# Mutating a minibinder against deoxyguanosine triphospho-hydrolase inhibitor

The target was deoxyguanosine triphospho-hydrolase inhibitor.

Target sequence: MIGRIYSGNLNDYKDAVARLQEDHDVTVKVESFSYENPAKMCRSSGEVLRVFTRSGHPVASRTFEHSDSDVQINAQTAWLRRVHSDLKHWK

Starting binder sequence: GTFYVDAEVSPDGVRIVSQDLADSVRRVEARKEGNIVRLMLIYRDGRRSIHEAEARVSRPARLRFEFAQKNGAAELKKAPKLVPVPQ

A model of the two together, with the target as the first chain:
Amino acid sequence: MIGRIYSGNLNDYKDAVARLQEDHDVTVKVESFSYENPAKMCRSSGEVLRVFTRSGHPVASRTFEHSDSDVQINAQTAWLRRVHSDLKHWK
Amino acid sequence: GTFYVDAEVSPDGVRIVSQDLADSVRRVEARKEGNIVRLMLIYRDGRRSIHEAEARVSRPARLRFEFAQKNGAAELKKAPKLVPVPQ
Repeated sequence: MIGRIYSGNLNDYKDAVARLQEDHDVTVKVESFSYENPAKMCRSSGEVLRVFTRSGHPVASRTFEHSDSDVQINAQTAWLRRVHSDLKHWK
Repeated sequence: GTFYVDAEVSPDGVRIVSQDLADSVRRVEARKEGNIVRLMLIYRDGRRSIHEAEARVSRPARLRFEFAQKNGAAELKKAPKLVPVPQ
């Protein structure tokens, strides 16, 4: 398939979530946010990705402001893969 | 309850300048990689959690991470806010 009409970015994201959850026995949760941003004189919105252990303890979280969908989903995927790699560091 | 960590962020790094931690949190460490500020919370029971936000700055600014405490765990409430550093 030539070009960018393929929707593999979403599949990559779902795979990163699944691998993280399965390999490290954690849960990924997503929460939308919106707030007044005084520095920009407008509202800011986005998502917080949160990773918890099975018992509910936090492992990691990061905020992602809404942007172009490809840019946002790729950033989220990269972060999930980094969390996966970081957790592998623990023995 | 809620608690917070304030970090001073500059193009070259980050440091924690103010904090009010929940009893379950022993300490917090801050690092910056590019435009990403990373806090690591170290709990009294030895566990840790990592919380990140993007902060693009050209001069020092204060970034506040606010947490909700629930059942001894810290959950980042929302996107941290950049606040200008007083003179």

None of these binders was made or assayed; the structures and the effects on binding are all predictions.

## 1. I36V

The predicted verdict on I36V was a neutral change. Both isoleucine and valine, on binder strand 4, rested against target R62, so the extra carbon of isoleucine appeared dispensable. The starting design remained the current lead.

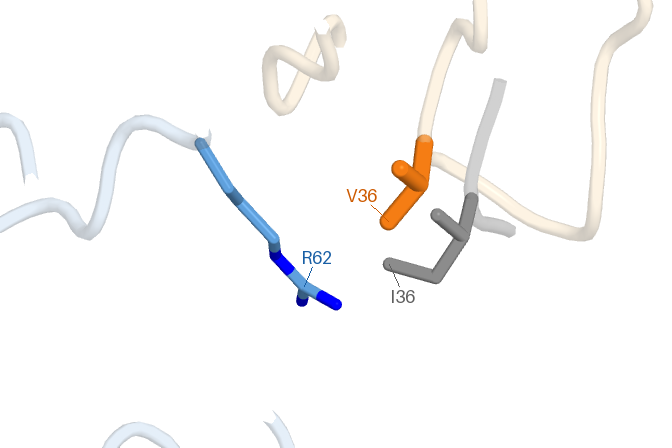
I36V beside target R62, with the old side chain in gray, the new one in orange and the target in blue. In every panel, a dashed line is a polar contact in that particular model; a bond that most other predictions lack is treated as absent in the text.

## 2. S49T

Following S49T, the binder was expected to bind less tightly. Serine and threonine, on binder strand 5, both lay against target V59. Elsewhere, binder K70 gained contact with target P58, and binder N71 hydrogen-bonded to the backbone of target G56. These gains did not explain the decline, and serine was kept.

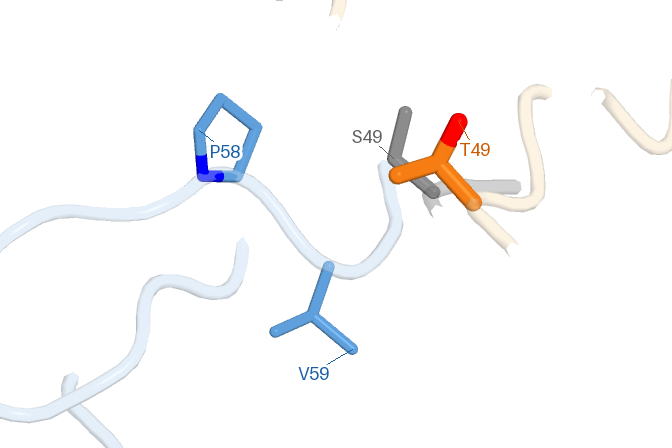
S49T with target P58 and V59.

## 3. A73G

A73G probably improved binding, according to the prediction. The alanine on binder strand 7 had packed against target P58, whereas glycine only grazed target H57 and P58. Removing the methyl group may have let the backbone settle more comfortably beside this target loop. The variant became the current lead.

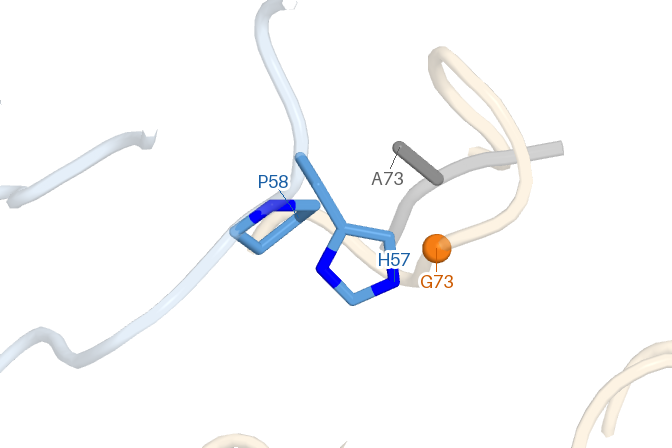
A73G with target H57 and P58.

## 4. G73W

In summary, G73W was a large predicted setback. Tryptophan hydrogen-bonded to target H57 and covered target H57, P58 and V59, while binder E75 also reached that proline. However, binder Y43 and R47 lost their packing against target H57, and binder S49 left target P58. The bulky ring seemed to displace more useful contacts than it supplied, so glycine stayed.

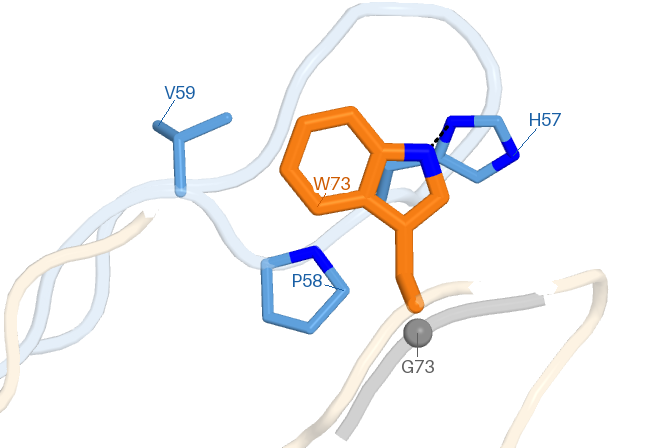
G73W with target H57, P58 and V59.

## 5. R38D, G72S and E75I

Following R38D, G72S and E75I, the binder was predicted to bind far less tightly. On strand 4, D38 removed a positive charge near target R82 but found no stable partner. Loop residue S72 hydrogen-bonded to target G56 and H57, and I75, on strand 7, preserved packing against target R50 and F52. Farther along, binder K77 lost its backbone hydrogen bond to target R50, and binder A79 left target T63. Those losses may have mattered, but no single mutation could be blamed, and none was kept.

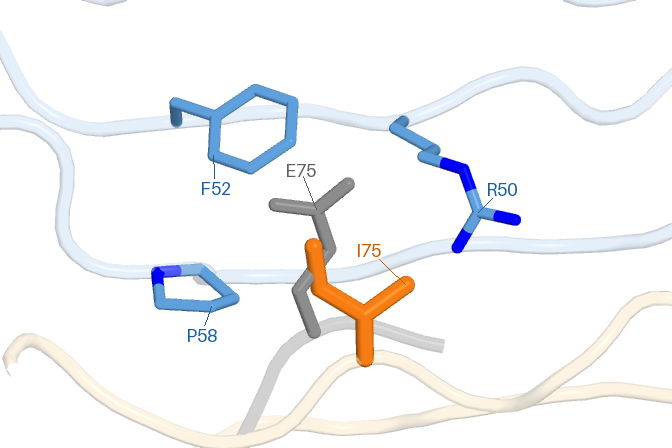
E75I with target R50, F52 and P58.

## 6. N71D

N71D probably impaired binding, as modelled. The asparagine, in a binder loop, had nestled against target G56 and hydrogen-bonded to its backbone; aspartate hardly touched it. An amide can donate a hydrogen bond and a carboxylate cannot, which plausibly explained the difference. N71 was retained.

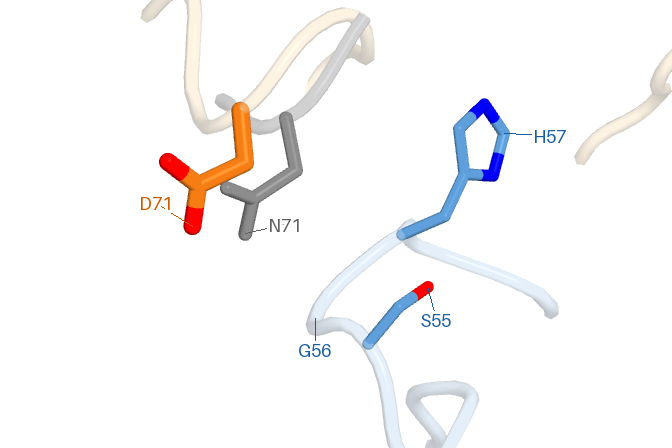
N71D with target S55, G56 and H57.

## 7. E52L, K70M and K81A

The computed result for E52L, K70M and K81A was a severe setback. The variant could not be placed reliably on the target and was discarded. In the current lead, E52 on strand 5 made backbone hydrogen bonds with target S61 and T63, a salt bridge with target R62 and a hydrogen bond to target W79. Leucine has no polar side chain to offer, making it a reasonable suspect. Yet binder K81 had also packed against target Y35, and binder K70 had brushed target G56 and P58, so the cause was not isolated.

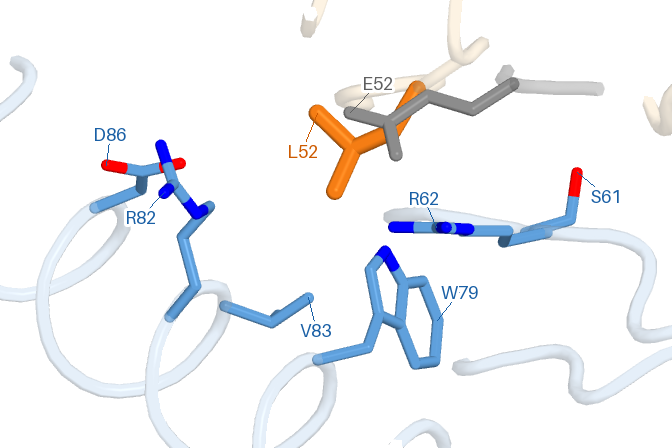
E52L with nearby target residues, including S61, R62, W79 and R82.

## 8. R47E

Following R47E, weaker binding was expected. The arginine on binder strand 5 had lain against target H57, which glutamate scarcely reached. Either the lost packing or the reversed charge could have been responsible. The current lead was unchanged.

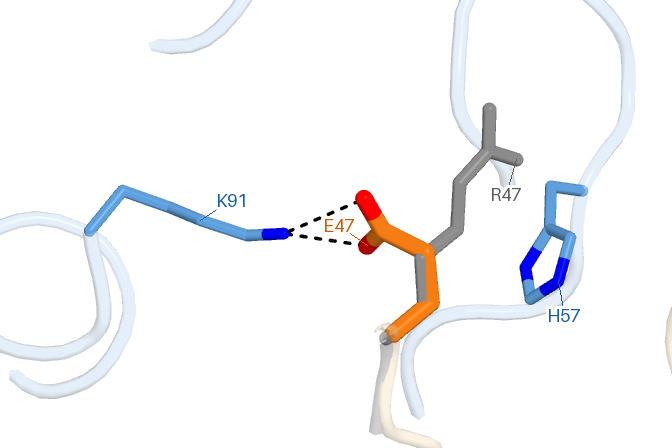
R47E with target H57 and K91.

## 9. E75L

E75L probably made no difference to predicted binding. Leucine packed against target R50 and F52 as glutamate had, suggesting that a negative charge was not essential here. Binder K70 gained contact with target F52, while binder S49 lost target P58. The mutation was not carried forward.

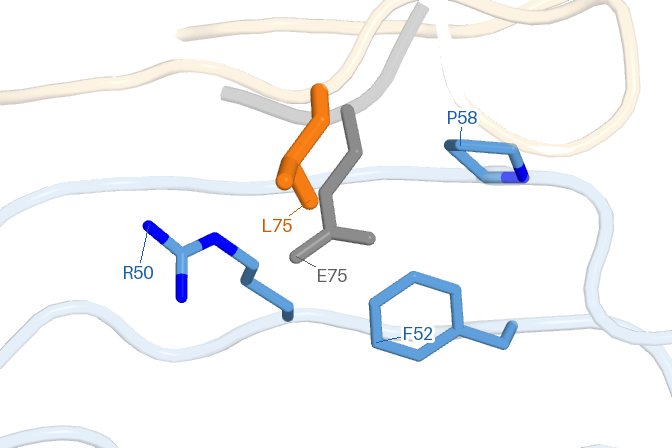
E75L with target R50, F52 and P58.

## 10. R47H

R47H amounted to a predicted setback. Histidine both packed against target H57 and hydrogen-bonded to it, and the backbone of binder N71 bonded to it too. However, binder Y43 lost target H57, and binder S49 lost target P58. The shorter ring perhaps supported the surrounding contacts less well than arginine, which was kept.

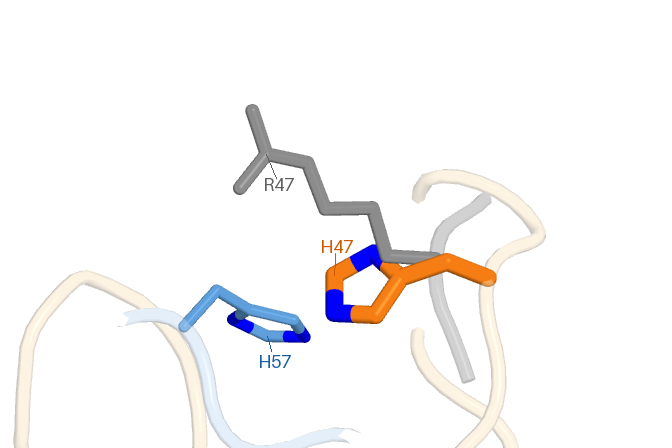
R47H with target H57.

## 11. R38Q, E52Q and K77Y

Following R38Q, E52Q and K77Y, the binder was expected to hold the target less tightly. Binder Q52 preserved the backbone pairing and the hydrogen bond to target W79 but, being neutral, lost the salt bridge to target R62. In the binder loop, Y77 gave up a backbone hydrogen bond to target R50, and A79 left target T63. Together these losses apparently outweighed any benefit of removing binder R38 from beside target R82. All three mutations were dropped.

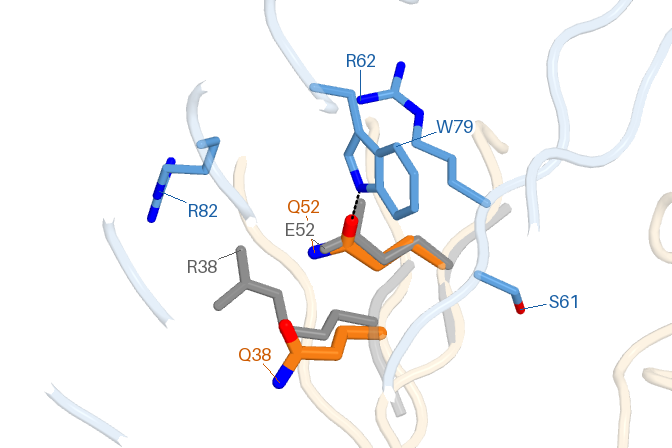
E52Q and R38Q with target S61, R62, W79 and R82.

## 12. V14A, K78L and K81V

V14A, K78L and K81V together probably weakened binding in the model. Binder position 14, on strand 2, had no lasting target contact before or after. Within the binder's final loop, L78 gained packing against target E31 and F33, but V81 lost the contact that lysine had made with target Y35. This may have been a poor exchange, although an effect of V14A on the fold was also possible. The variant was set aside.

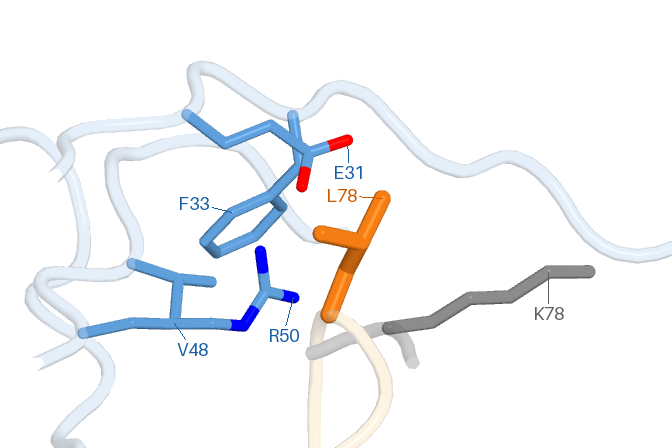
K78L with target E31, F33, V48 and R50.

## 13. R47N

The prediction for R47N was a setback. Asparagine made only glancing contact with target H57, and a salt bridge gained between binder E52 and target R82 did not compensate. Since acidic, aromatic and neutral amide replacements had all fared worse, arginine's length, charge or both appeared useful. R47 stayed.

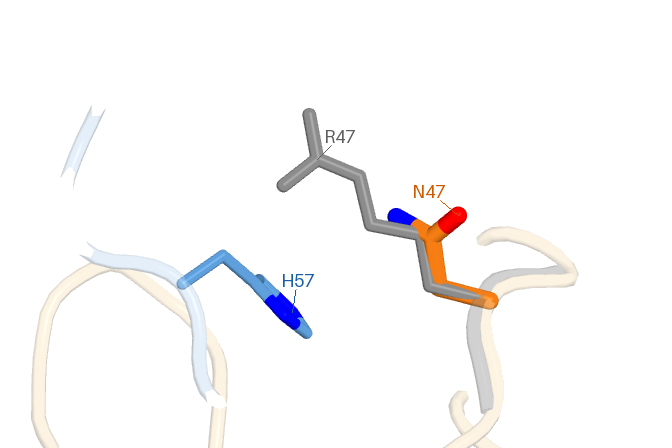
R47N with target H57.

## 14. E33M, I36A and A79S

Following E33M, I36A and A79S, the binder was predicted to bind about as tightly as the current lead. M33, on strand 3, gave up a salt bridge with target R82, and A36 scarcely met target R62. Loop residue S79 kept target F33 but lost target T63. Meanwhile, binder I50 gained target A60, and binder S49 left target P58. The lost contacts were presumably minor or offset, and the current lead stood.

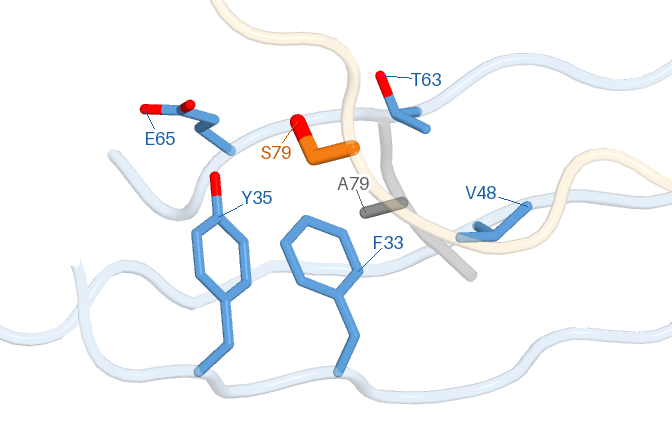
A79S with nearby target residues, including F33, Y35 and T63.

## 15. I50T, K78S and A79R

I50T, K78S and A79R probably improved binding, by the computed comparison. On strand 5, T50 maintained the backbone hydrogen bonds with target V59 and S61 but no longer packed against target W90. In the binder loop, S78 touched the target only lightly, while R79 lay against target F33 and Y35 in place of alanine's contacts with target F33 and T63. Binder S49 lost target P58, and binder E52 lost its hydrogen bond to target W79.

Arginine's long chain and flat guanidinium group suit aromatic surfaces and may have contributed, but no variant tested A79R alone. All three mutations entered the current lead.

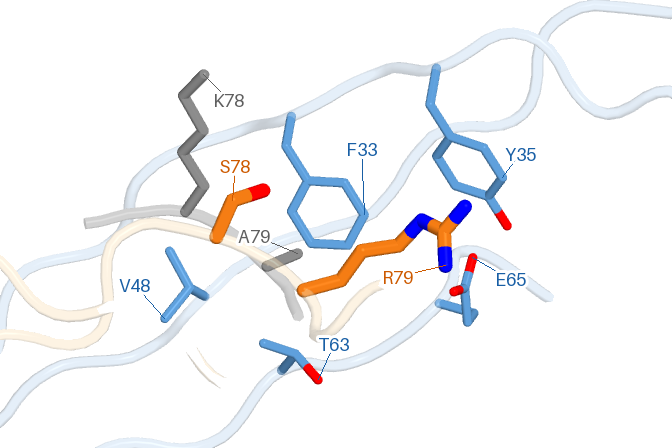
A79R and K78S with target F33, Y35, V48, T63 and E65.

## 16. Y43M, R47Y and E52L

Taken together, Y43M, R47Y and E52L were a large predicted setback. No trustworthy bound arrangement emerged, and the variant was rejected. Binder Y43, on strand 4, and R47 had both engaged target H57, while binder E52 had paired with the charge of target R62. Disturbing both ends of strand 5 may have undermined its docking.

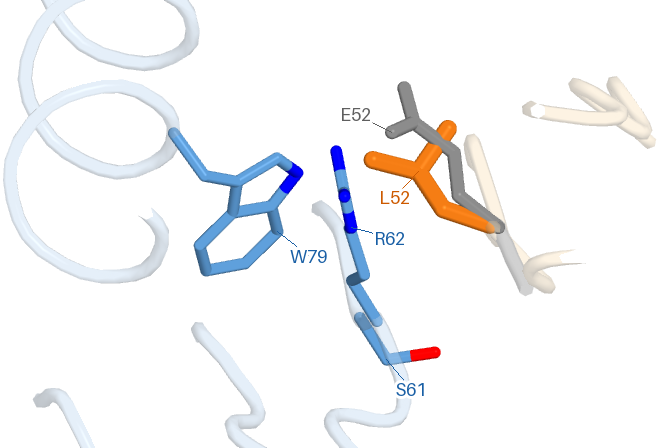
E52L with target S61, R62 and W79, the variant superimposed on the earlier design's pose.

## 17. Y43W, R48W and E75I

Following Y43W, R48W and E75I, much weaker binding was expected. Binder W43 left target H57 and only skimmed target P58, whereas W48, on strand 5, met target W90 as arginine had. Binder I75 kept its packing but lost the salt bridge that glutamate made with target R50 in the current lead. Binder N71 also separated from target G56, although binder S49 and E52 regained target P58 and W79, respectively. A poorer fit around the target loop was one possible cause, and none of the mutations was adopted.

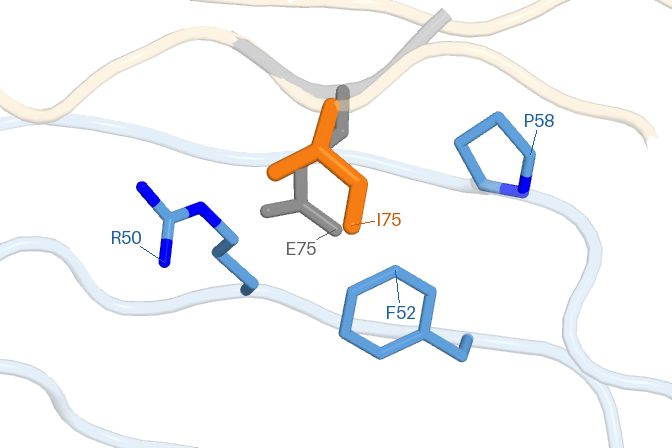
E75I with target R50, F52 and P58.

## 18. R38D, R47T and L76E

R38D, R47T and L76E probably impaired binding greatly, according to the prediction. The complex was too uncertain for new contacts to be read. R47T removed an arginine that had packed against and hydrogen-bonded to target H57. L76E put a charge on strand 7 where the backbone had bonded to target R50, and R38D reversed a charge near target R82. Earlier single mutations cast suspicion on R47T without clearing the others, and the variant was dropped.

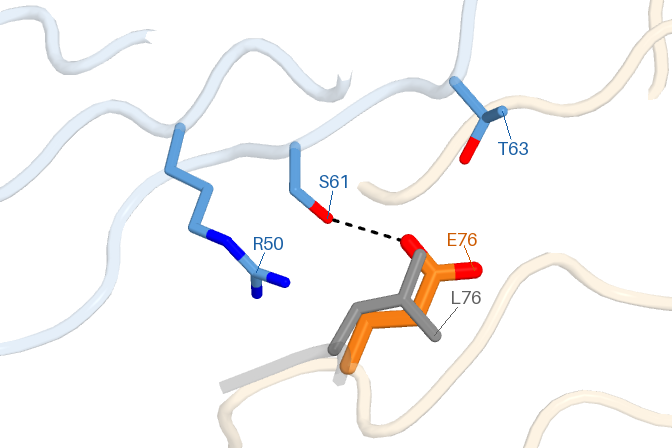
L76E with target R50, S61 and T63.

## The final design and the target's preferences

The best design was variant 15, which carried I50T, A73G, K78S and A79R and was predicted to be far better than the start.

Final binder sequence: GTFYVDAEVSPDGVRIVSQDLADSVRRVEARKEGNIVRLMLIYRDGRRSTHEAEARVSRPARLRFEFAQKNGGAELKSRPKLVPVPQ

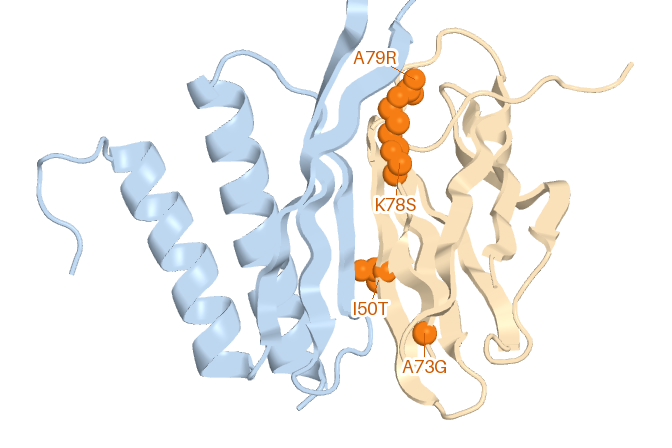
The final complex, with the target in pale blue, the binder in pale orange and side chains that differ from the start as orange spheres.

The predictions favored a binder whose strand 5 paired, through the backbone at positions 50 and 52, with target V59, S61 and T63. Glutamate at binder position 52 added a salt bridge to target R62; every variant replacing it fared worse, though each carried other mutations. Around the target loop from G56 to P58, the preferred binder residues were arginine at 47, serine at 49, asparagine at 71 and glycine at 73, with Y43 supplying further packing. Target R50 and F52 accepted glutamate or leucine at binder position 75, and the best combination laid binder R79 against target F33 and Y35.

The predictions disfavored tryptophan at binder position 73, shorter replacements for R47, threonine at 49 and aspartate at 71. Leucine at 52, isoleucine at 75 and aspartate at 38 also warranted caution, having appeared only in combinations that fared far worse.